Interviewer: The target is a lipocalin-like domain-containing protein from Bradyrhizobium.

Target sequence: MNRRTILILGLLSAALATAPSQVGLTQSNLLVGRWKLNLEKSKFTPGPPPKSQTLNFEGVGQDFKNTAETIDAQGQATKIVFMHIYDGKPHPTTGNPLFDATTYTRVDDHHVKWVRSKADKPVQTGTNEISADGKTFTVSTEGIGPNGQPISSVAVYEKQ

Starting minibinder: MSIEGEIEVDQDSPAAKKQMKKIDKFLKKKGVKGSKKEFKKLIDELLVYVVLVRLENAGAAFA

In silico complex, binder last:
Amino acid sequence: MNRRTILILGLLSAALATAPSQVGLTQSNLLVGRWKLNLEKSKFTPGPPPKSQTLNFEGVGQDFKNTAETIDAQGQATKIVFMHIYDGKPHPTTGNPLFDATTYTRVDDHHVKWVRSKADKPVQTGTNEISADGKTFTVSTEGIGPNGQPISSVAVYEKQ
Amino acid sequence: MSIEGEIEVDQDSPAAKKQMKKIDKFLKKKGVKGSKKEFKKLIDELLVYVVLVRLENAGAAFA
């Protein structure tokens, strides 16, 4: 029998519970669905890149729940879940010790800007783009990694 | 309202077992002491931290 132990790091609040989804099929809802990382189109610096990753976005009211399933370069499987709140305001974030707040600002139906902060100081910034046809999702990241080294990535996902 | 993050790490994988052995050796070398429960809890927390560091060093896109 496979023994699977799940370790959850972070403090949970009730924020994710039971909110009904009112999200329909609009330009702002192009994000909803499953996305697979296309390593050939992506660039990760310093890397190494993950071996595979999928994202699943679900509408939660006017917000989104992202579930990222990753096999890292060492073969370690992880599942990370967190909320995207696109109101342009910083929100305290738990569950990842590398930052404590996130800010997502919707620029238009196909573009979001974001900032990850620690102790009110930006540590990473980026942009998310959904292509005009809604089939490509590109996340661009610049900033500082956990060890204080610069990181830069362009992650390209294809709609499944 | 706060944003909650959750991470699940598969501790039964060969990659996880290898990493936990490295952490165990490191803690013993540093002279870290505790009960069996405390030591296991510390290894589990450090495993999550190491995995997060690896993902973030890759510039992991959790957009």

All the structures and binding effects here are computed, not measured.

What does Met1→Asp/Glu4→Thr do to the binder?

Designer: Predicted affinity is about unchanged, so the starting sequence remains the parent. In the binder's opening loop, Asp1 keeps the backbone hydrogen bond to target His91, which needs no particular side chain. Thr4 trades contacts with target Leu12 and Ser13 for one with Gly10.

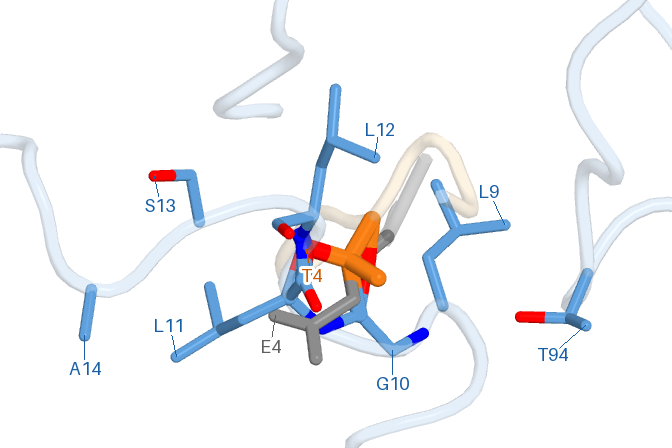
Glu4→Thr near target Gly10, Leu12 and Ser13, with the old side chain gray, the new one orange and target residues blue. These views use one predicted model apiece and draw its polar contacts as dashes; the text goes by what most predictions agree on, which may be fewer bonds.

Interviewer: And Ile3→Asn, in the same loop?

Designer: It ranks about level with the parent, which stays. Ile3 lies against target Phe82, Ile85 and His91 and makes a backbone hydrogen bond with Pro92. Polar Asn gives these up and touches target Met83 instead. The contacts don't explain why that costs so little.

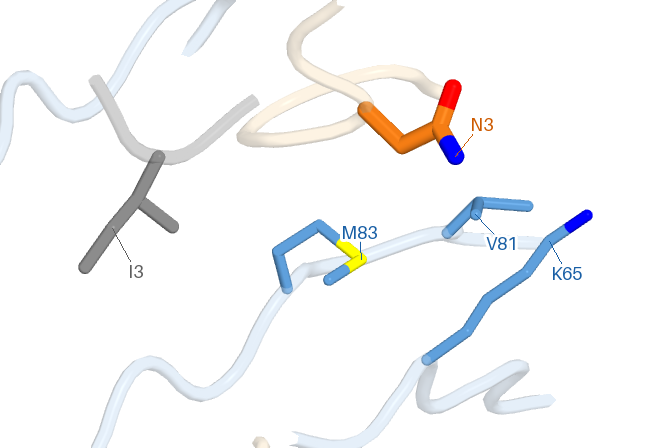
Ile3→Asn near target Val81 and Met83, with the old binder laid onto the new pose.

Interviewer: What about Val51→Tyr, in the second helix?

Designer: That design is predicted to bind more weakly and is dropped. Val51 rests against target Gln76. Perhaps an aromatic ring is too big for that space, but the new placement is too uncertain to tell.

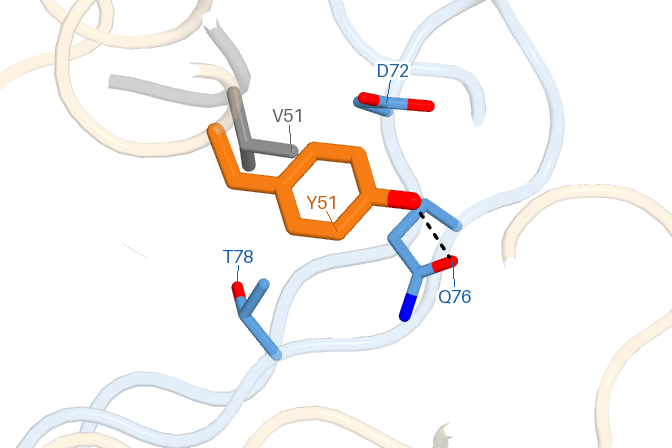
Val51→Tyr with target Asp72, Gln76 and Thr78.

Interviewer: How does Met1→Glu/Ala61→Asn fare?

Designer: The ranking hardly moves, and neither swap is kept. In the binder's tail, Ala61 has no lasting contact, whereas Asn reaches target Trp114 and hydrogen-bonds to Arg116. Glu1, however, loses the backbone bond to target His91, so gain and loss may cancel.

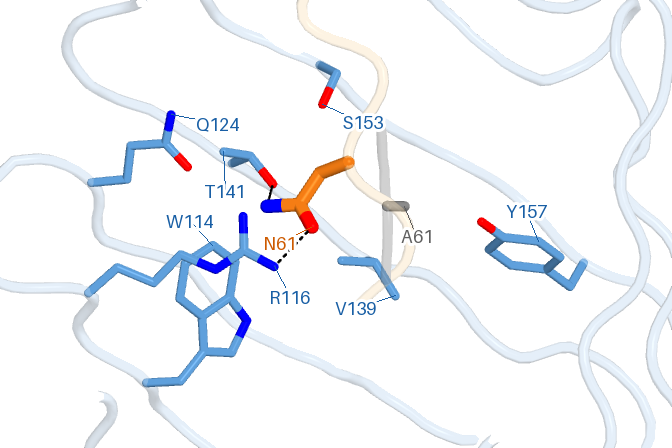
Ala61→Asn with target Trp114, Arg116 and Gln124.

Interviewer: Take Ala16→Phe/Leu52→Thr, one swap in each helix.

Designer: Predicted affinity decreases, so the parent stands. Ala16 makes a backbone hydrogen bond to target Gln76, and Leu52 leans on target Asn96. Added bulk at the former or a shorter, polar side chain at the latter could be responsible, but there is no reliable pose to judge from.

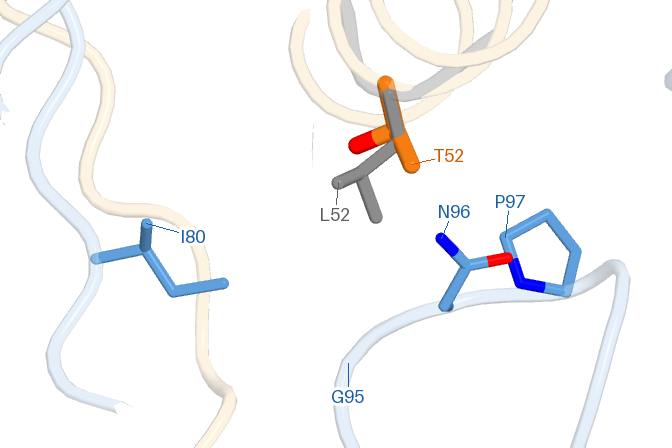
Leu52→Thr with target Ile80, Asn96 and Pro97.

Interviewer: What comes of Asp12→Ser/Phe62→Tyr?

Designer: No real change in predicted affinity, and no new parent. Tyr62 keeps Phe's contacts with target Ile80 and Phe82, extends to Phe99 and Arg116, and hydrogen-bonds to Asn96. Against that, binder Glu56 loses its salt bridge to target Arg116, and Ser12 lets go of target Arg3.

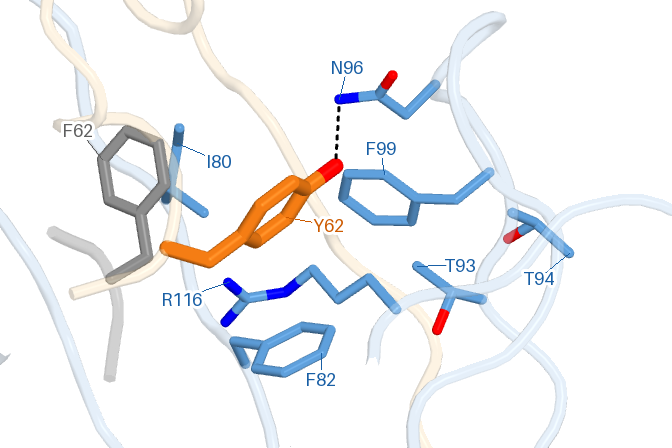
Phe62→Tyr among target Ile80, Phe82, Asn96, Phe99 and Arg116.

Interviewer: And Ile7→Leu/Ala58→Val?

Designer: This ranks much like the parent and is set aside. On the binder's strand, Leu7 still covers target Ile80, adding contact with Thr78 and a backbone bond to the target's own Leu7. Val58, like Ala, only skims the region around target Pro48. Both swaps preserve nonpolar character, which may be why little changes.

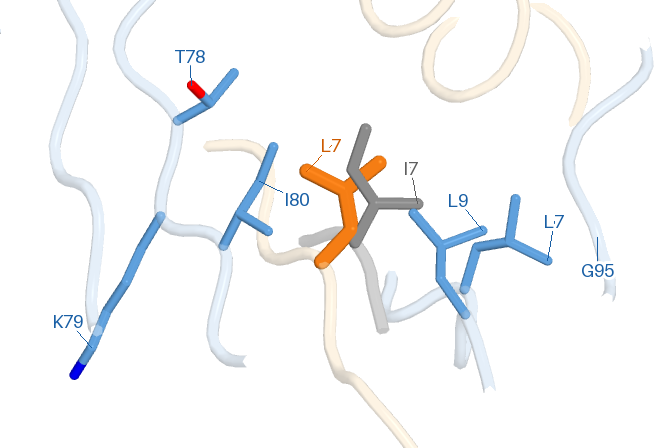
Ile7→Leu with target Leu7, Thr78 and Ile80.

Interviewer: Does Gln11→Ile make a difference?

Designer: Predicted binding stays about the same, as does the parent. This loop residue moves its contact from target Thr5 to Arg4, near the start of the target chain. Polar and nonpolar side chains seem equally acceptable there.

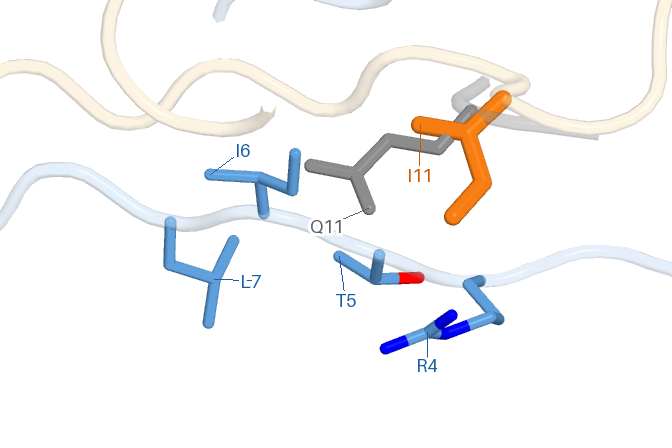
Gln11→Ile beside target Arg4 and Thr5.

Interviewer: How about Val9→Leu/Ala61→Arg?

Designer: The design holds roughly the same rank and isn't adopted. Leu9 touches target Gln76 just as Val does. Arg61 brings a positive charge close to target Arg116, which ought to be unfavorable, though a long side chain on a tail may have room to adjust.

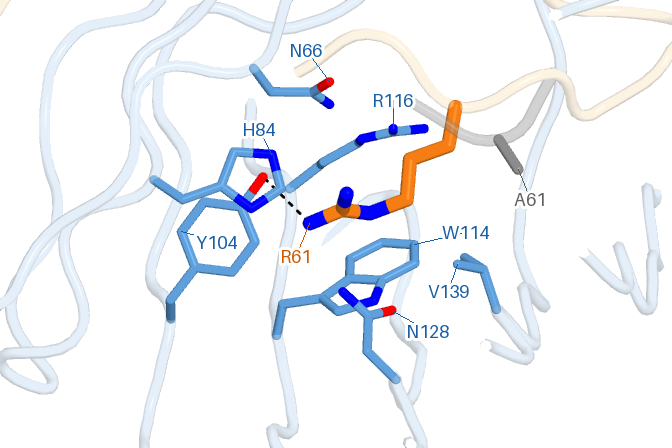
Ala61→Arg with target Trp114, Arg116 and Asn128.

Interviewer: What happens with Val53→Phe/Asn57→Ala?

Designer: It is predicted to bind more tightly and becomes the parent. Both helix positions stay against target Pro146, although Ala57 gives up a hydrogen bond to Gln149. Binder Ala58 now forms a backbone bond with target Gly47, and binder Ala60 meets target Phe44. An aromatic ring suits a proline surface, and the smaller Ala may let the helix settle, but their contributions can't be separated.

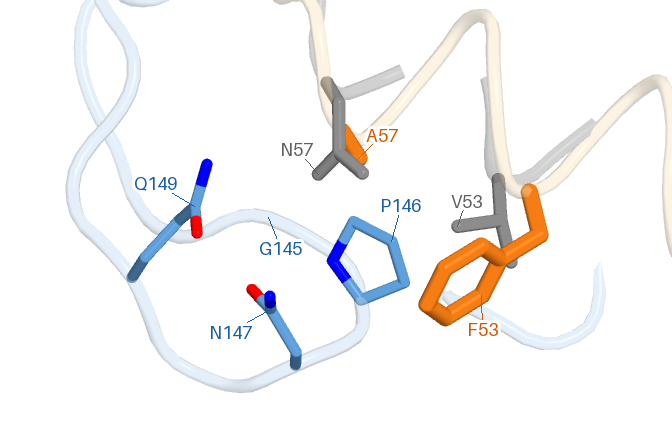
Val53→Phe/Asn57→Ala with target Pro146, Asn147 and Gln149.

Interviewer: On that parent, what does Glu56→Arg do?

Designer: Predicted affinity decreases sharply, so Glu stays. From the second helix, Glu56 forms a salt bridge with target Arg116, hydrogen-bonds to Asn96 and touches Leu98 and Pro146. Arg reaches the backbone of target Thr94 but loses the bridge, and binder Ser2 and Ile3 lose contacts with target Pro92. Repulsion from target Arg116 is a plausible cause.

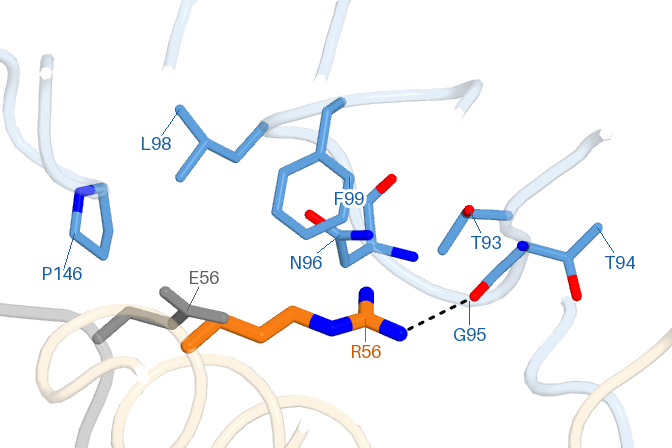
Glu56→Arg with target Thr94, Asn96, Leu98 and Phe99.

Interviewer: And Ser2→Ala/Tyr49→Arg?

Designer: That ranks worse and is discarded. Ala2 leaves target Pro92 for Leu11. In the second helix, Tyr49 lies against target Pro97, while Arg finds no stable partner. Losing a ring against proline could explain the drop, though either swap may contribute.

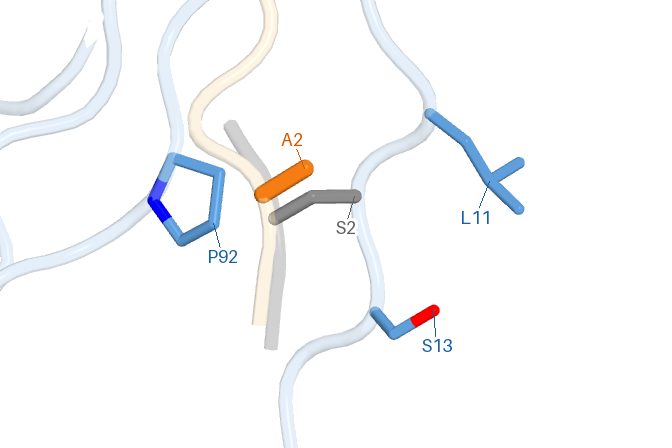
Ser2→Ala with target Leu11, Ser13 and Pro92.

Interviewer: What about Glu56→Lys/Ala58→Val?

Designer: The design is predicted to bind far more weakly, and the parent is retained. Lys56 touches target Asn96 and Pro146 but makes neither Glu's hydrogen bond nor its salt bridge. Val58, tolerated earlier, now forfeits the backbone bond to target Gly47. Both could matter, but the resemblance to Arg56 points toward positive charge.

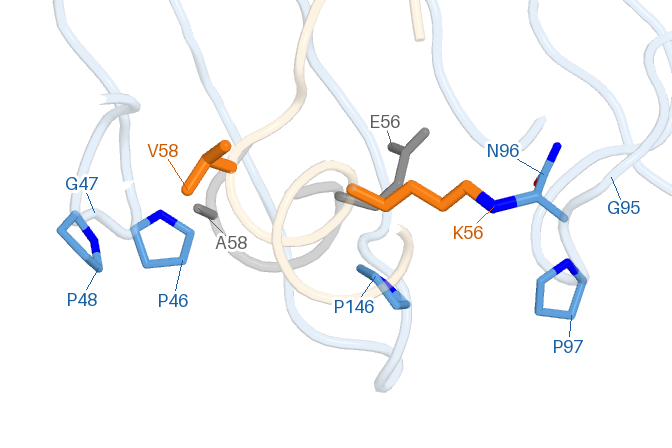
Glu56→Lys/Ala58→Val with target Gly47, Asn96 and Pro146.

Interviewer: How does Glu56→Phe compare?

Designer: It ranks about even with the parent, so Glu remains. Phe has no salt bridge either, but its ring nestles among target Asn96, Leu98, Phe99 and Pro146. I infer that nonpolar contact can substitute for Glu's polar bonds, and that the trouble with Arg and Lys is probably their charge.

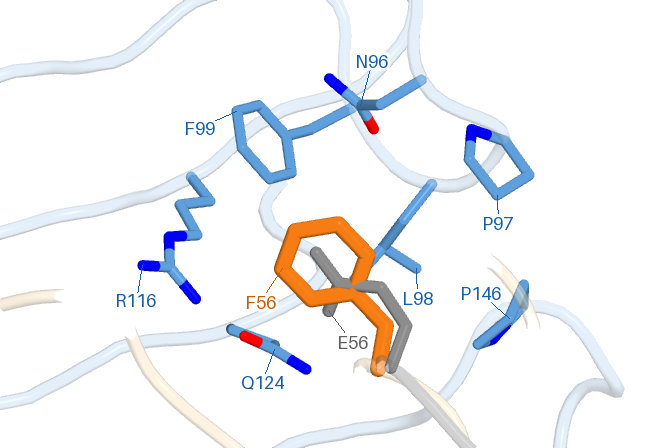
Glu56→Phe among target Asn96, Leu98, Phe99, Arg116 and Pro146.

Interviewer: What is the result of Met1→Gln/Ala15→Pro?

Designer: Predicted affinity increases, and both swaps carry forward. Gln1 keeps Met's contact with target Ile85 and its backbone bond to His91. In the first helix, Pro15 sits against target Gly75 and Gln76, where Ala touches Gln74. The binder's tail also gains backbone bonds to target Gln53 and Asn66. Proline may steady the start of the helix, though neither swap is isolated.

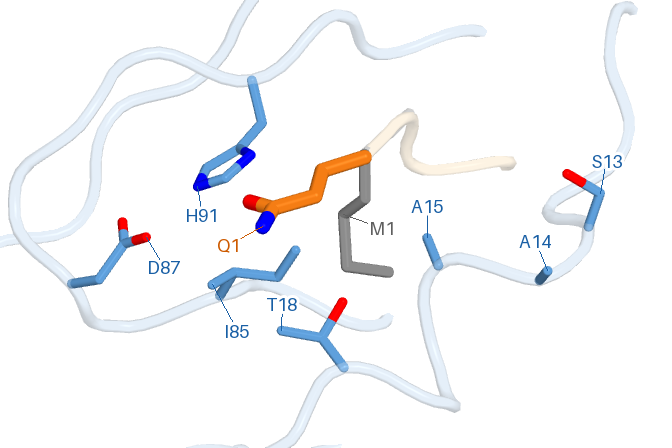
Met1→Gln with target Ala15, Ile85 and His91.

Interviewer: And Gly5→Trp, just before the binder's strand?

Designer: This ranks better and is the new parent. Gly offers only a backbone hydrogen bond with target Thr94. Trp keeps it and lays its rings against target Ile80, Phe82, Gly95, Asn96, Phe99 and Arg116. With just one swap, the gain belongs to Trp, probably because it fills a partly hydrophobic space that glycine leaves open.

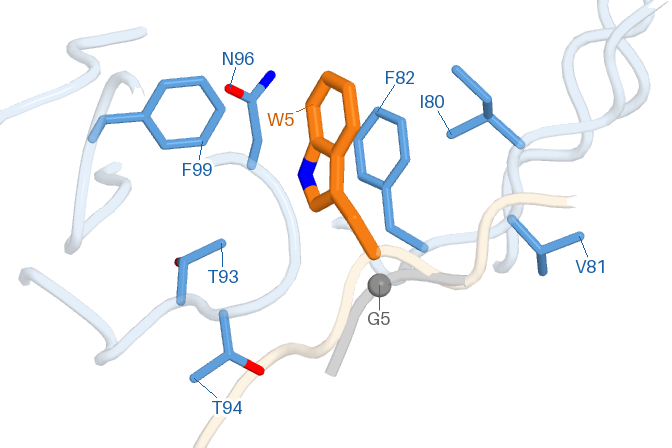
Gly5→Trp among target Ile80, Phe82, Thr94, Asn96 and Phe99.

Interviewer: What does Ala16→Tyr/Ala63→Asn give?

Designer: Weaker predicted binding, so both alanines stay. The backbone of Ala63, at the binder's tip, hydrogen-bonds to target His84, Tyr104 and Asn128. Of these, Asn keeps only His84, while adding a bond to Tyr157. Tyr16 touches target Gln76 but loses its backbone bond there. The pose shifts too, and binder Trp5 leaves target Ile80. Either larger side chain might be displacing the binder.

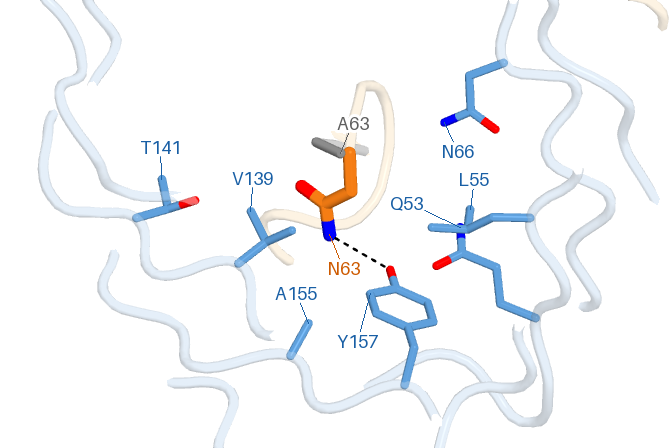
Ala63→Asn with target Val139, Ala155 and Tyr157.

Interviewer: And Glu8→Trp/Ala63→Phe?

Designer: It ranks far worse and isn't kept. In the parent, Glu8 pairs backbone to backbone with target Lys79, and Ala63 fits against target Phe137. The variant can't be placed with confidence, so crowding at the tip is only a guess, and Trp8 might instead disturb the strand.

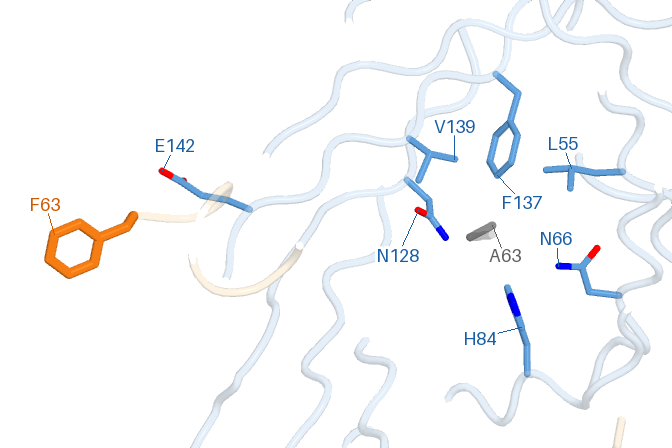
Ala63→Phe near target His84, Asn128 and Phe137, with the variant laid onto the earlier design's pose.

Interviewer: How does Leu52→Met/Leu55→Ala turn out?

Designer: Predicted affinity is essentially unchanged, and the parent stays. Met52 moves from target Asn96 to Ile80, a reasonable neighbor for a nonpolar chain. Ala55 no longer reaches target Asp72, so Leu's contact there is either minor or compensated.

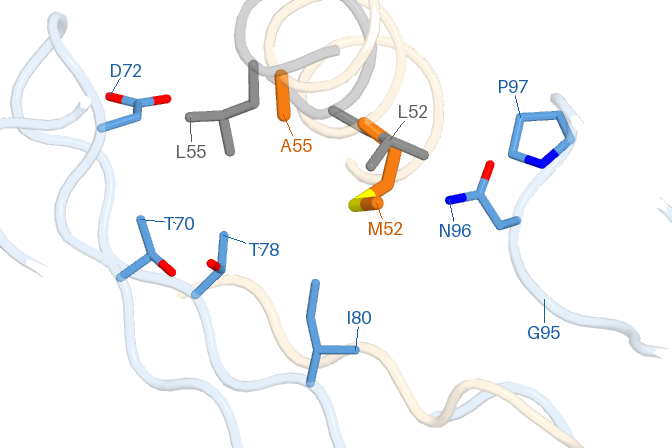
Leu52→Met/Leu55→Ala with target Asp72, Ile80 and Asn96.

Interviewer: Which design is best overall?

Designer: The one carrying Met1→Gln/Gly5→Trp/Ala15→Pro/Val53→Phe/Asn57→Ala. It ranks far better than the start, and its interface is confidently predicted.

Its sequence is: QSIEWEIEVDQDSPPAKKQMKKIDKFLKKKGVKGSKKEFKKLIDELLVYVVLFRLEAAGAAFA

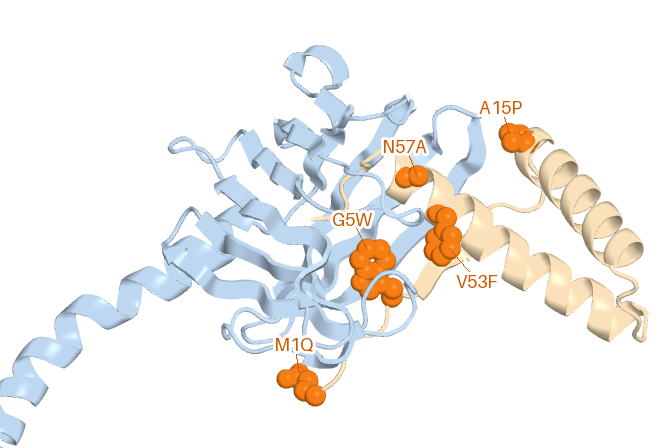
The whole final complex, with the target pale blue, the binder pale orange and side chains that differ from the start as orange spheres.

Interviewer: So what does this target want from a binder?

Designer: The predictions favor a backbone that pairs with the target: binder Ile3 and Trp5 with target Pro92 and Thr94, then binder Glu6, Glu8 and Asp10 with target Val81, Lys79 and Ala77. The clearest side-chain preference is a large aromatic at binder position 5, against target Ile80, Phe82 and Phe99. Binder positions 7 and 62 add nonpolar cover around target Ile80, and accept close relatives.

Along the second helix, the predictions favor Phe53 together with a small residue at 57 against target Pro146, and possibly a ring at 49 against target Pro97. Binder position 56 takes Glu or Phe, but positive charge there should be avoided. Pro15, beside target Gly75 and Gln76, is favored in combination with Gln1.

Avoid Tyr at binder position 51, near target Gln76. Small residues also look safest at 16 and 63, where the backbone makes the hydrogen bonds, although that evidence comes only from paired swaps.